User: I have a nanobody designed against a viral hydroxyacid dehydrogenase.

Target: MQFSVLKAKAVELDEFFLEMYVGGKRQFIQATVTPGKWEPQITDRHRTQLAEALGGKPHLVIYDRTNERIFAVQPRFVNSIQPLNSVF

Starting binder: QVQLVESGGGLVQAGGSLRLSCAASGSISSAKLAGWYRQAPGKQRELVAAINSGGSIYYADSVKGRFTLSRDNAKNTVYLQMNSLKPEDTAVYYCNVLLSRMYWGQGTQVTVSS

Predicted complex (target, then binder):
Amino acid sequence: MQFSVLKAKAVELDEFFLEMYVGGKRQFIQATVTPGKWEPQITDRHRTQLAEALGGKPHLVIYDRTNERIFAVQPRFVNSIQPLNSVF
Amino acid sequence: QVQLVESGGGLVQAGGSLRLSCAASGSISSAKLAGWYRQAPGKQRELVAAINSGGSIYYADSVKGRFTLSRDNAKNTVYLQMNSLKPEDTAVYYCNVLLSRMYWGQGTQVTVSS
């Protein structure tokens, strides 16, 4: 998926499913770009550290609710992004 | 705060059935999502089944036709009916519910012997 498409959809939906392929396995994670007040907040330090670790590759920083972590999603691993209320 | 308590796990022979229950201490009628993940030793937690607020249900390909997810809002309970169980279904099964935040149960062991 193109980064601009992923980012635009993630901002529009705010809360979503990501279908990803990691190590040949399909994963579905529940995530948000805007953590709630009771969730870990995404900070500039997180963004800088994740950007440095990825060597400038395109990525979207999210709160991964499924794995309880702040995570950098690379668009190339994303198969779909869907609202939580979508028809499956 | 909502607490989720799973029950119904155990040891069963291949081809058998189990019904998992997830009882919530508060209302789940407004849940954006409710369902089950599982984790086998040395593997990542994988989504098994989820139901959204609109009543649409997702099933992992590995369980389609064998597992049935349901929700009883009056009882604040989520169910997973597991039929035709295989050794590959052996895992700890975790209930999850997304309300204002994500809630997880402590997990229930399911062991399927050959």

How does it sit?

Advisor: Numbering each chain sequentially, rather than by an antibody scheme, the binder's CDR2 lies along the target's tail, Leu84 to Phe88. In CDR1, Lys32 forms a salt bridge with target Glu15, and Leu33 rests on target Phe17 and Gln30. CDR3 meets target Trp38 and Arg65, and the framework adds contacts around target Phe28 and Thr66. All structures and outcomes here are computed predictions of the interface, not measurements.

User: Take G54L/L98R/M102T. CDR2's Gly54 has no steady contact; in CDR3, Leu98 touches target Arg65, and Met102 target Gln30 and Arg65. Is this variant predicted to bind more poorly than the start?

Advisor: No, it is predicted to bind far better and becomes the running best. Leu54 packs against target Asn85, Thr102 makes little contact, and Arg98 forms a salt bridge with target Glu15, despite nearby Arg65. The added packing and charge pairing plausibly help, though their shares are unknown.

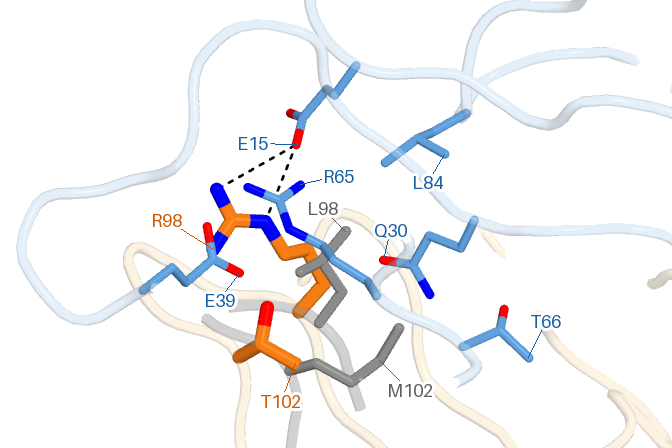
L98R and M102T near target Glu15, Glu39 and Arg65, with old side chains gray, new ones orange and target residues blue. These views use one predicted model apiece and draw its polar contacts as dashes; the text goes by what most predictions agree on, which may be fewer bonds.

User: How does I57K/R98H affect the computed favourability of binding? CDR2's Ile57 grazes target Phe88, and Arg98 has that salt bridge.

Advisor: It goes down. Lys57 stays marginal, while His98 hydrogen-bonds to target Glu15 and Arg65. Histidine is mostly neutral, so the lost charge pair is the likely cost.

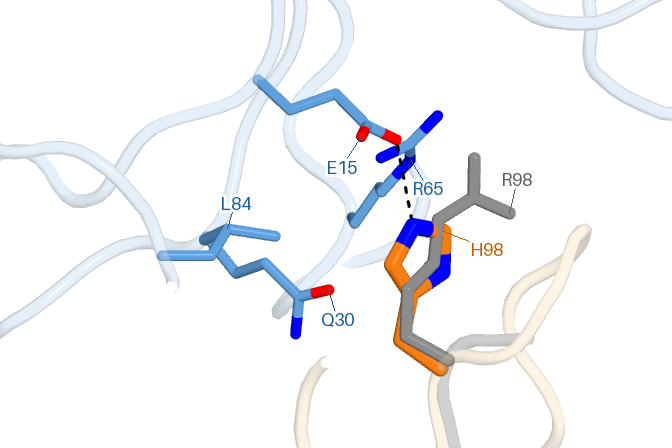
R98H beside target Glu15 and Arg65.

User: True or false: L33I/S56L/R98N strengthens predicted binding. Leu33 touches target Phe17, CDR2's Ser56 hydrogen-bonds to target Phe88's backbone, and Arg98 pairs with target Glu15.

Advisor: False; predicted binding weakens. Ile33 and Leu56 both pack against target Phe88, and Asn98 bonds to target Gln30. These gains apparently cannot replace the salt bridge and the serine's hydrogen bond.

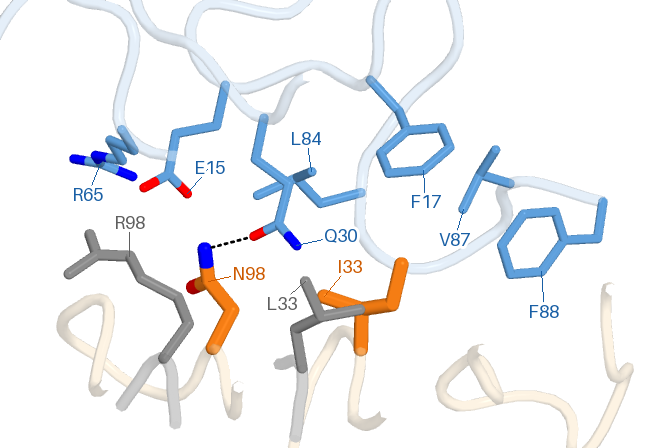
L33I and R98N among target Glu15, Phe17, Gln30 and Phe88.

User: In K32Q/A34T/N52T, Lys32 pairs with target Glu15, CDR1's Ala34 has no steady contact, and CDR2's Asn52 bonds to the backbone of target Leu84 and Ser86. Is a poorer binder expected?

Advisor: Yes, a far poorer one is predicted. Gln32 loses the salt bridge, Thr34 adds no contact, and Thr52 bonds to target Asn85's backbone instead. Either the lost charge or the altered hold on the tail could be responsible.

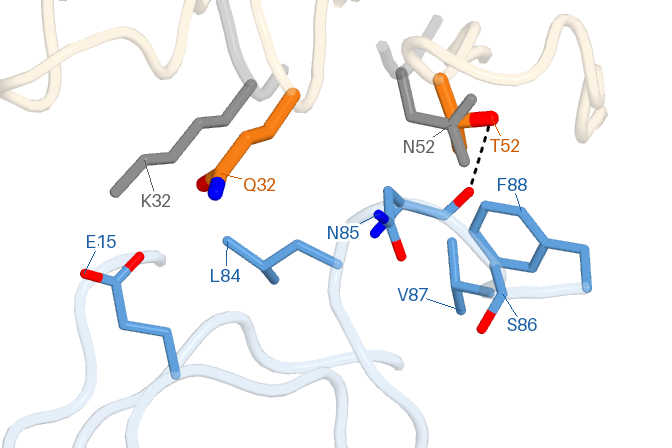
N52T and K32Q near target Glu15, Leu84, Asn85 and Ser86.

User: In CDR2, Ser53 brushes target Asn85 and Leu54 packs against it. What does S53V/L54E do to computed favourability?

Advisor: It falls sharply. Val53 remains peripheral, Glu54 only skims target Val87, and the binder's bonds to the backbone of target Leu84 and Phe88 disappear. Losing leucine's packing may unsettle the loop.

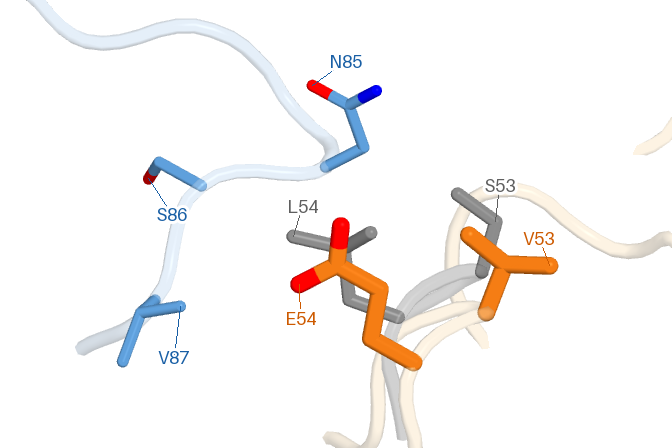
L54E and S53V beside target Asn85, Ser86 and Val87.

User: True or false: S56R/I57V/Y58I improves predicted binding. Ser56 bonds to target Phe88, Ile57 grazes it, and CDR2's Tyr58 lies against target Phe28 and Phe88.

Advisor: True, predicted binding improves, making this the running best. Arg56 bonds to target Val87's backbone and packs against Val87 and Phe88. Val57 stays marginal, and Ile58 keeps both aromatic partners. Broader contact with the tail may explain the gain.

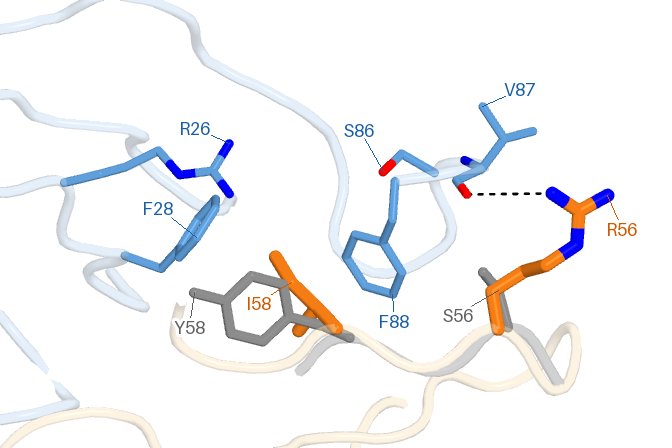
S56R and Y58I near target Phe28, Val87 and Phe88.

User: Is N52A/I58P/R98S predicted to be a poorer binder? Asn52 holds the tail's backbone, Ile58 touches target Phe28 and Phe88, and Arg98 pairs with target Glu15.

Advisor: Yes, the prediction is much poorer. Ala52 has no side-chain hydrogen bonds to offer, Pro58 keeps only target Phe88, and Ser98 bonds to target Gln30 instead. Each loss could contribute.

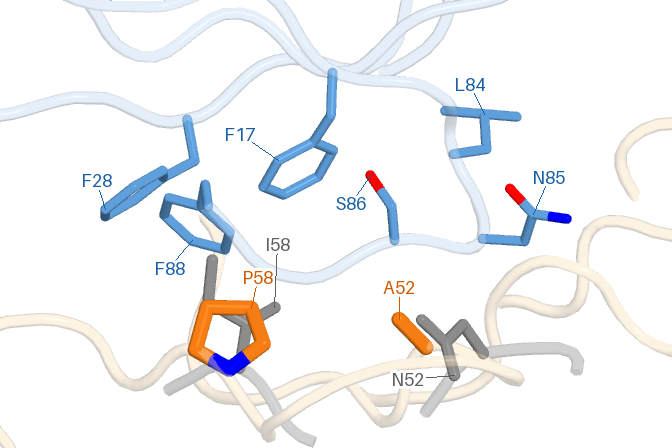
N52A and I58P near target Phe28, Asn85 and Phe88.

User: How does computed favourability respond to R56S/I58R? Arg56 holds target Val87 and Phe88, and Ile58 touches target Phe28 and Phe88.

Advisor: It goes up, and this becomes the running best. Ser56 regains its bond to target Phe88's backbone. Arg58 packs against target Phe17, Phe28 and Phe88 and hydrogen-bonds to Gln82. Since Ser56 merely returns, Arg58 is the likelier source: arginine's long chain and flat, charged tip suit aromatic rings with a polar neighbour.

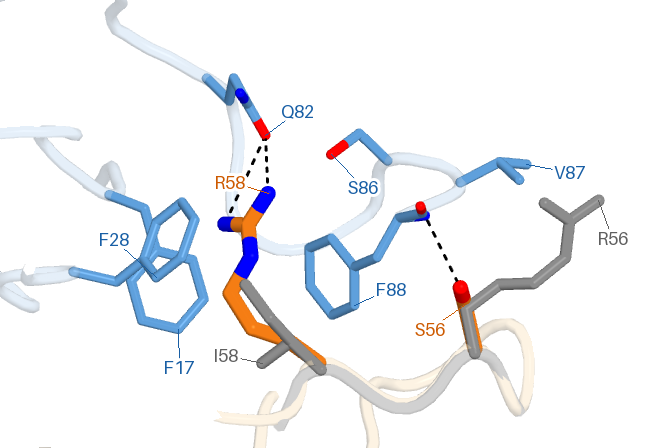
I58R and R56S among target Phe17, Phe28, Gln82 and Phe88.

User: True or false: S53T/R58P/R98I strengthens predicted binding. Ser53 brushes target Asn85, Arg58 fills that aromatic cluster, and Arg98 pairs with target Glu15.

Advisor: False; predicted binding is far weaker. Thr53 changes little, Pro58 reaches only target Phe88, and Ile98 scarcely meets the target. Losing both arginines' contacts probably explains it.

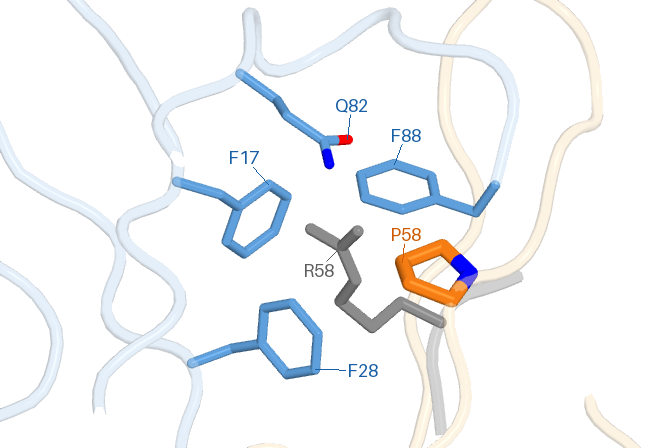
R58P beside target Phe17, Phe28, Gln82 and Phe88.

User: Leu33 now rests on target Phe17, Gln30 and Leu84, and CDR3's Asn96 bonds to target Gln30. Would L33N/N96S be a poorer binder in the predictions?

Advisor: Yes, it is predicted to be poorer. Asn33 retains only target Phe17, and Ser96 has no steady partner. A polar residue probably suits that largely greasy patch less well, and serine may be too short to reach target Gln30.

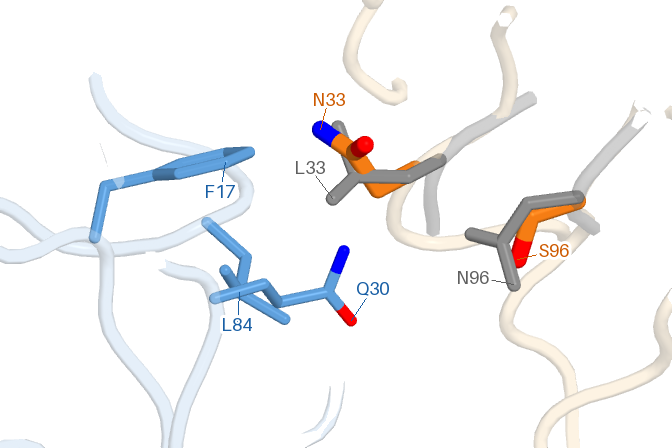
L33N and N96S near target Phe17, Gln30 and Leu84.

User: What happens to computed favourability with N52F/L54H/N96S? Asn52 holds the tail's backbone, Leu54 lies against target Asn85 and Ser86, and Asn96 bonds to target Gln30.

Advisor: It drops steeply. No reliable bound arrangement emerges, so the new contacts are unknown. Phenylalanine cannot make asparagine's hydrogen bonds and may crowd the tail, but that is conjecture.

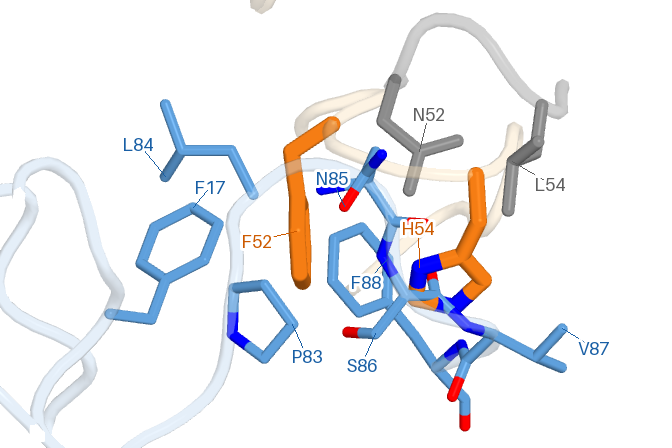
N52F and L54H overlaid on the earlier design's pose, near target Leu84, Asn85 and Ser86.

User: True or false: L33Y/S56G improves predicted binding. Leu33 touches target Phe17, Gln30 and Leu84, and Ser56 bonds to target Phe88.

Advisor: False; predicted binding weakens greatly. Tyr33 keeps target Phe17 and bonds to Gln30 but loses Leu84, while Gly56 gives up its hydrogen bond. Binder Asn52 also releases target Leu84, suggesting a looser hold on the tail.

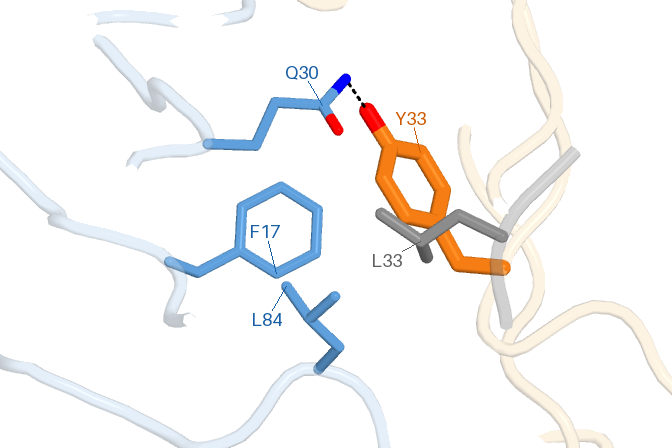
L33Y beside target Phe17, Gln30 and Leu84.

User: Is S56I/R58K/R98F expected to bind more poorly? Ser56 bonds to target Phe88, Arg58 spans the aromatic cluster and target Gln82, and Arg98 pairs with target Glu15.

Advisor: Yes, far more poorly in the prediction. Ile56 shifts to target Val87, and Phe98 packs without a salt bridge. Lys58 misses target Phe17 and Gln82 and sits near the like-charged Arg26, so charge alone seems not to reproduce arginine's fit.

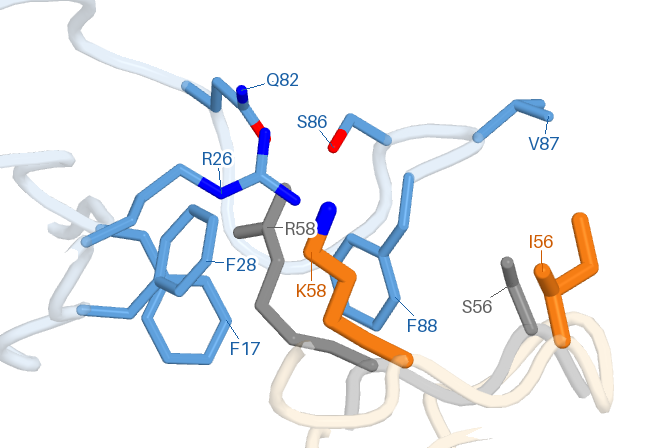
R58K and S56I near target Arg26, Phe28, Val87 and Phe88.

User: How is computed favourability affected by S56M/V57I/R98N? Ser56 bonds to target Phe88, Val57 grazes it, and Arg98 pairs with target Glu15.

Advisor: It goes down a long way. Met56 rests on target Val87, Ile57 stays marginal, and Asn98 bonds to target Gln30. Binder Leu54 also loses its packing, so both the tail and the salt bridge probably figure in the loss.

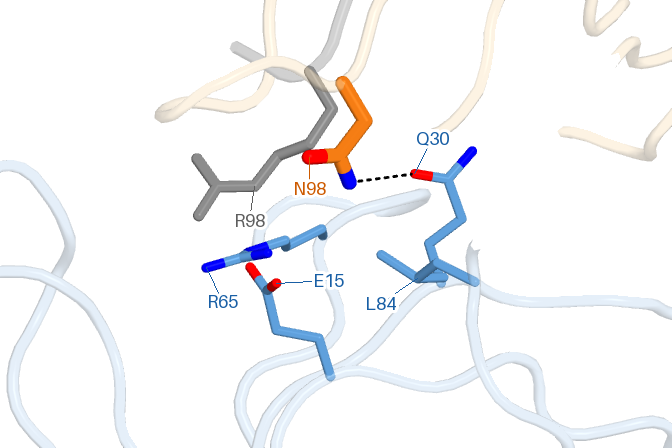
R98N near target Glu15, Gln30 and Arg65.

User: True or false: A50V/R58W strengthens predicted binding. CDR2's Ala50 just brushes target Phe88, and Arg58 contacts the three phenylalanines and target Gln82.

Advisor: False; predicted binding is much weaker. Val50 only skims target Phe17. Trp58 keeps target Phe28 and Phe88 but misses Phe17 and Gln82, suggesting that aromatic bulk is no substitute for arginine's reach.

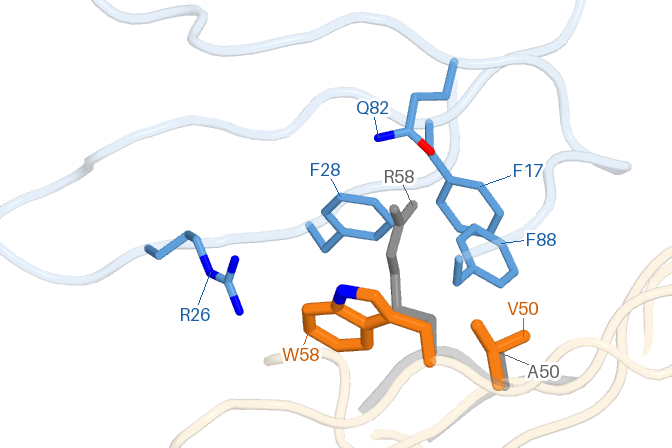
R58W and A50V among target Phe17, Phe28, Gln82 and Phe88.

User: Is L54T/R58T/R98A predicted to be a poorer binder? Leu54 touches target Asn85 and Ser86, Arg58 occupies the aromatic cluster, and Arg98 pairs with target Glu15.

Advisor: Yes, it is predicted to be far poorer. Thr54 and Ala98 make little or no contact, and Thr58 turns to target Val87 and Phe88's backbone. These side chains seem too short to reach the former partners.

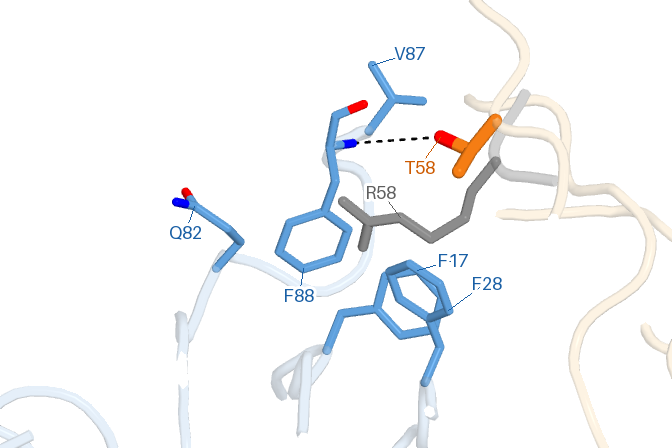
R58T near target Phe28, Val87 and Phe88.

User: What does S53V/S56Y/R58S do to computed favourability? Ser53 brushes target Asn85, Ser56 bonds to target Phe88, and Arg58 spans the cluster.

Advisor: It goes down. Val53 stays peripheral, Tyr56 packs against target Val87, and Ser58 takes over the bond to target Phe88's backbone. That may partly offset the lost contacts with target Phe17, Phe28 and Gln82.

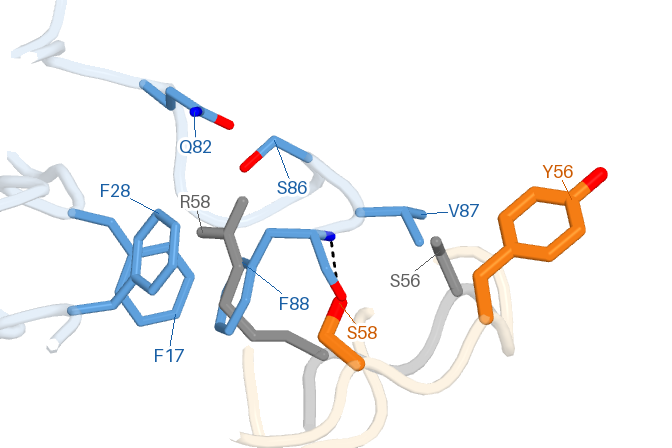
R58S and S56Y near target Phe28, Val87 and Phe88.

User: True or false: N52Y/R58Y improves predicted binding. Asn52 bonds to target Leu84 and Ser86, and Arg58 contacts the cluster and target Gln82.

Advisor: False; predicted binding is far weaker, and no trustworthy pose emerges to show contacts. Tyr58 is accommodated in the starting design, so suspicion falls more on a bulky ring at binder position 52.

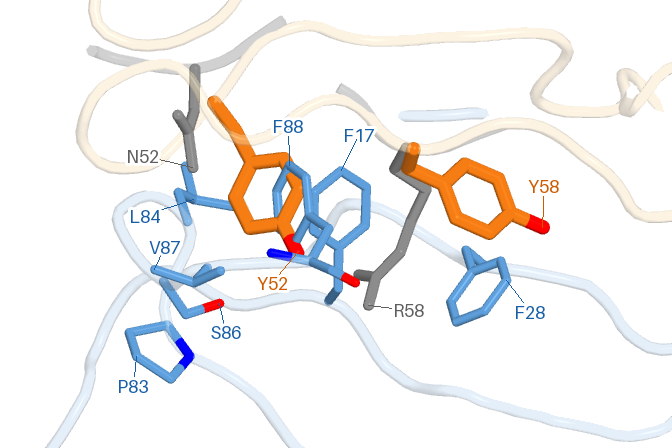
N52Y and R58Y overlaid on the earlier design's pose, near target Phe28, Leu84, Ser86 and Phe88.

User: Which design is best overall?

Advisor: The one carrying G54L/I57V/Y58R/L98R/M102T. It is predicted to bind far better than the start, with a confidently modelled interface.

Final binder: QVQLVESGGGLVQAGGSLRLSCAASGSISSAKLAGWYRQAPGKQRELVAAINSLGSVRYADSVKGRFTLSRDNAKNTVYLQMNSLKPEDTAVYYCNVRLSRTYWGQGTQVTVSS

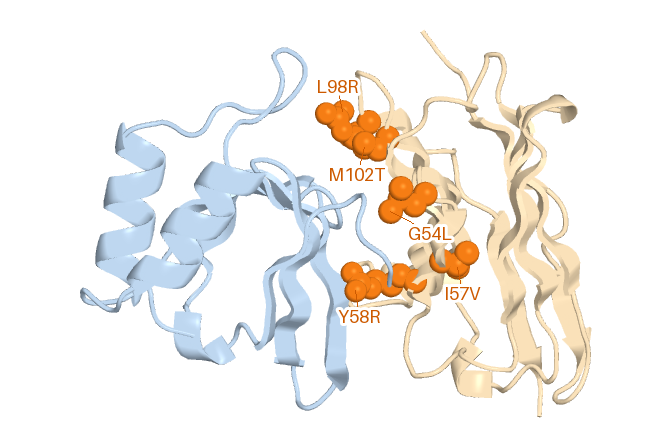
The whole final complex, with the target pale blue, the binder pale orange and side chains differing from the start as orange spheres.

User: What does this target want from a binder?

Advisor: The predictions favour arginine at binder position 58, lying among target Phe17, Phe28 and Phe88 and reaching Gln82, and positive charges at binder positions 32 and 98 facing target Glu15. Along the tail, they favour the binder's Asn52 and a backbone hydrogen-bond donor at 56, serine in the best design, with Leu54 for packing. Binder Leu33 suits the patch around target Phe17, and binder Asn96 supplies a bond to target Gln30.

They disfavour rings at binder position 52, greasy side chains or glycine at 56, polar replacements for the two leucines, and giving up either arginine. Every variant changes several residues at once, so these preferences are inferred from patterns rather than isolated mutations.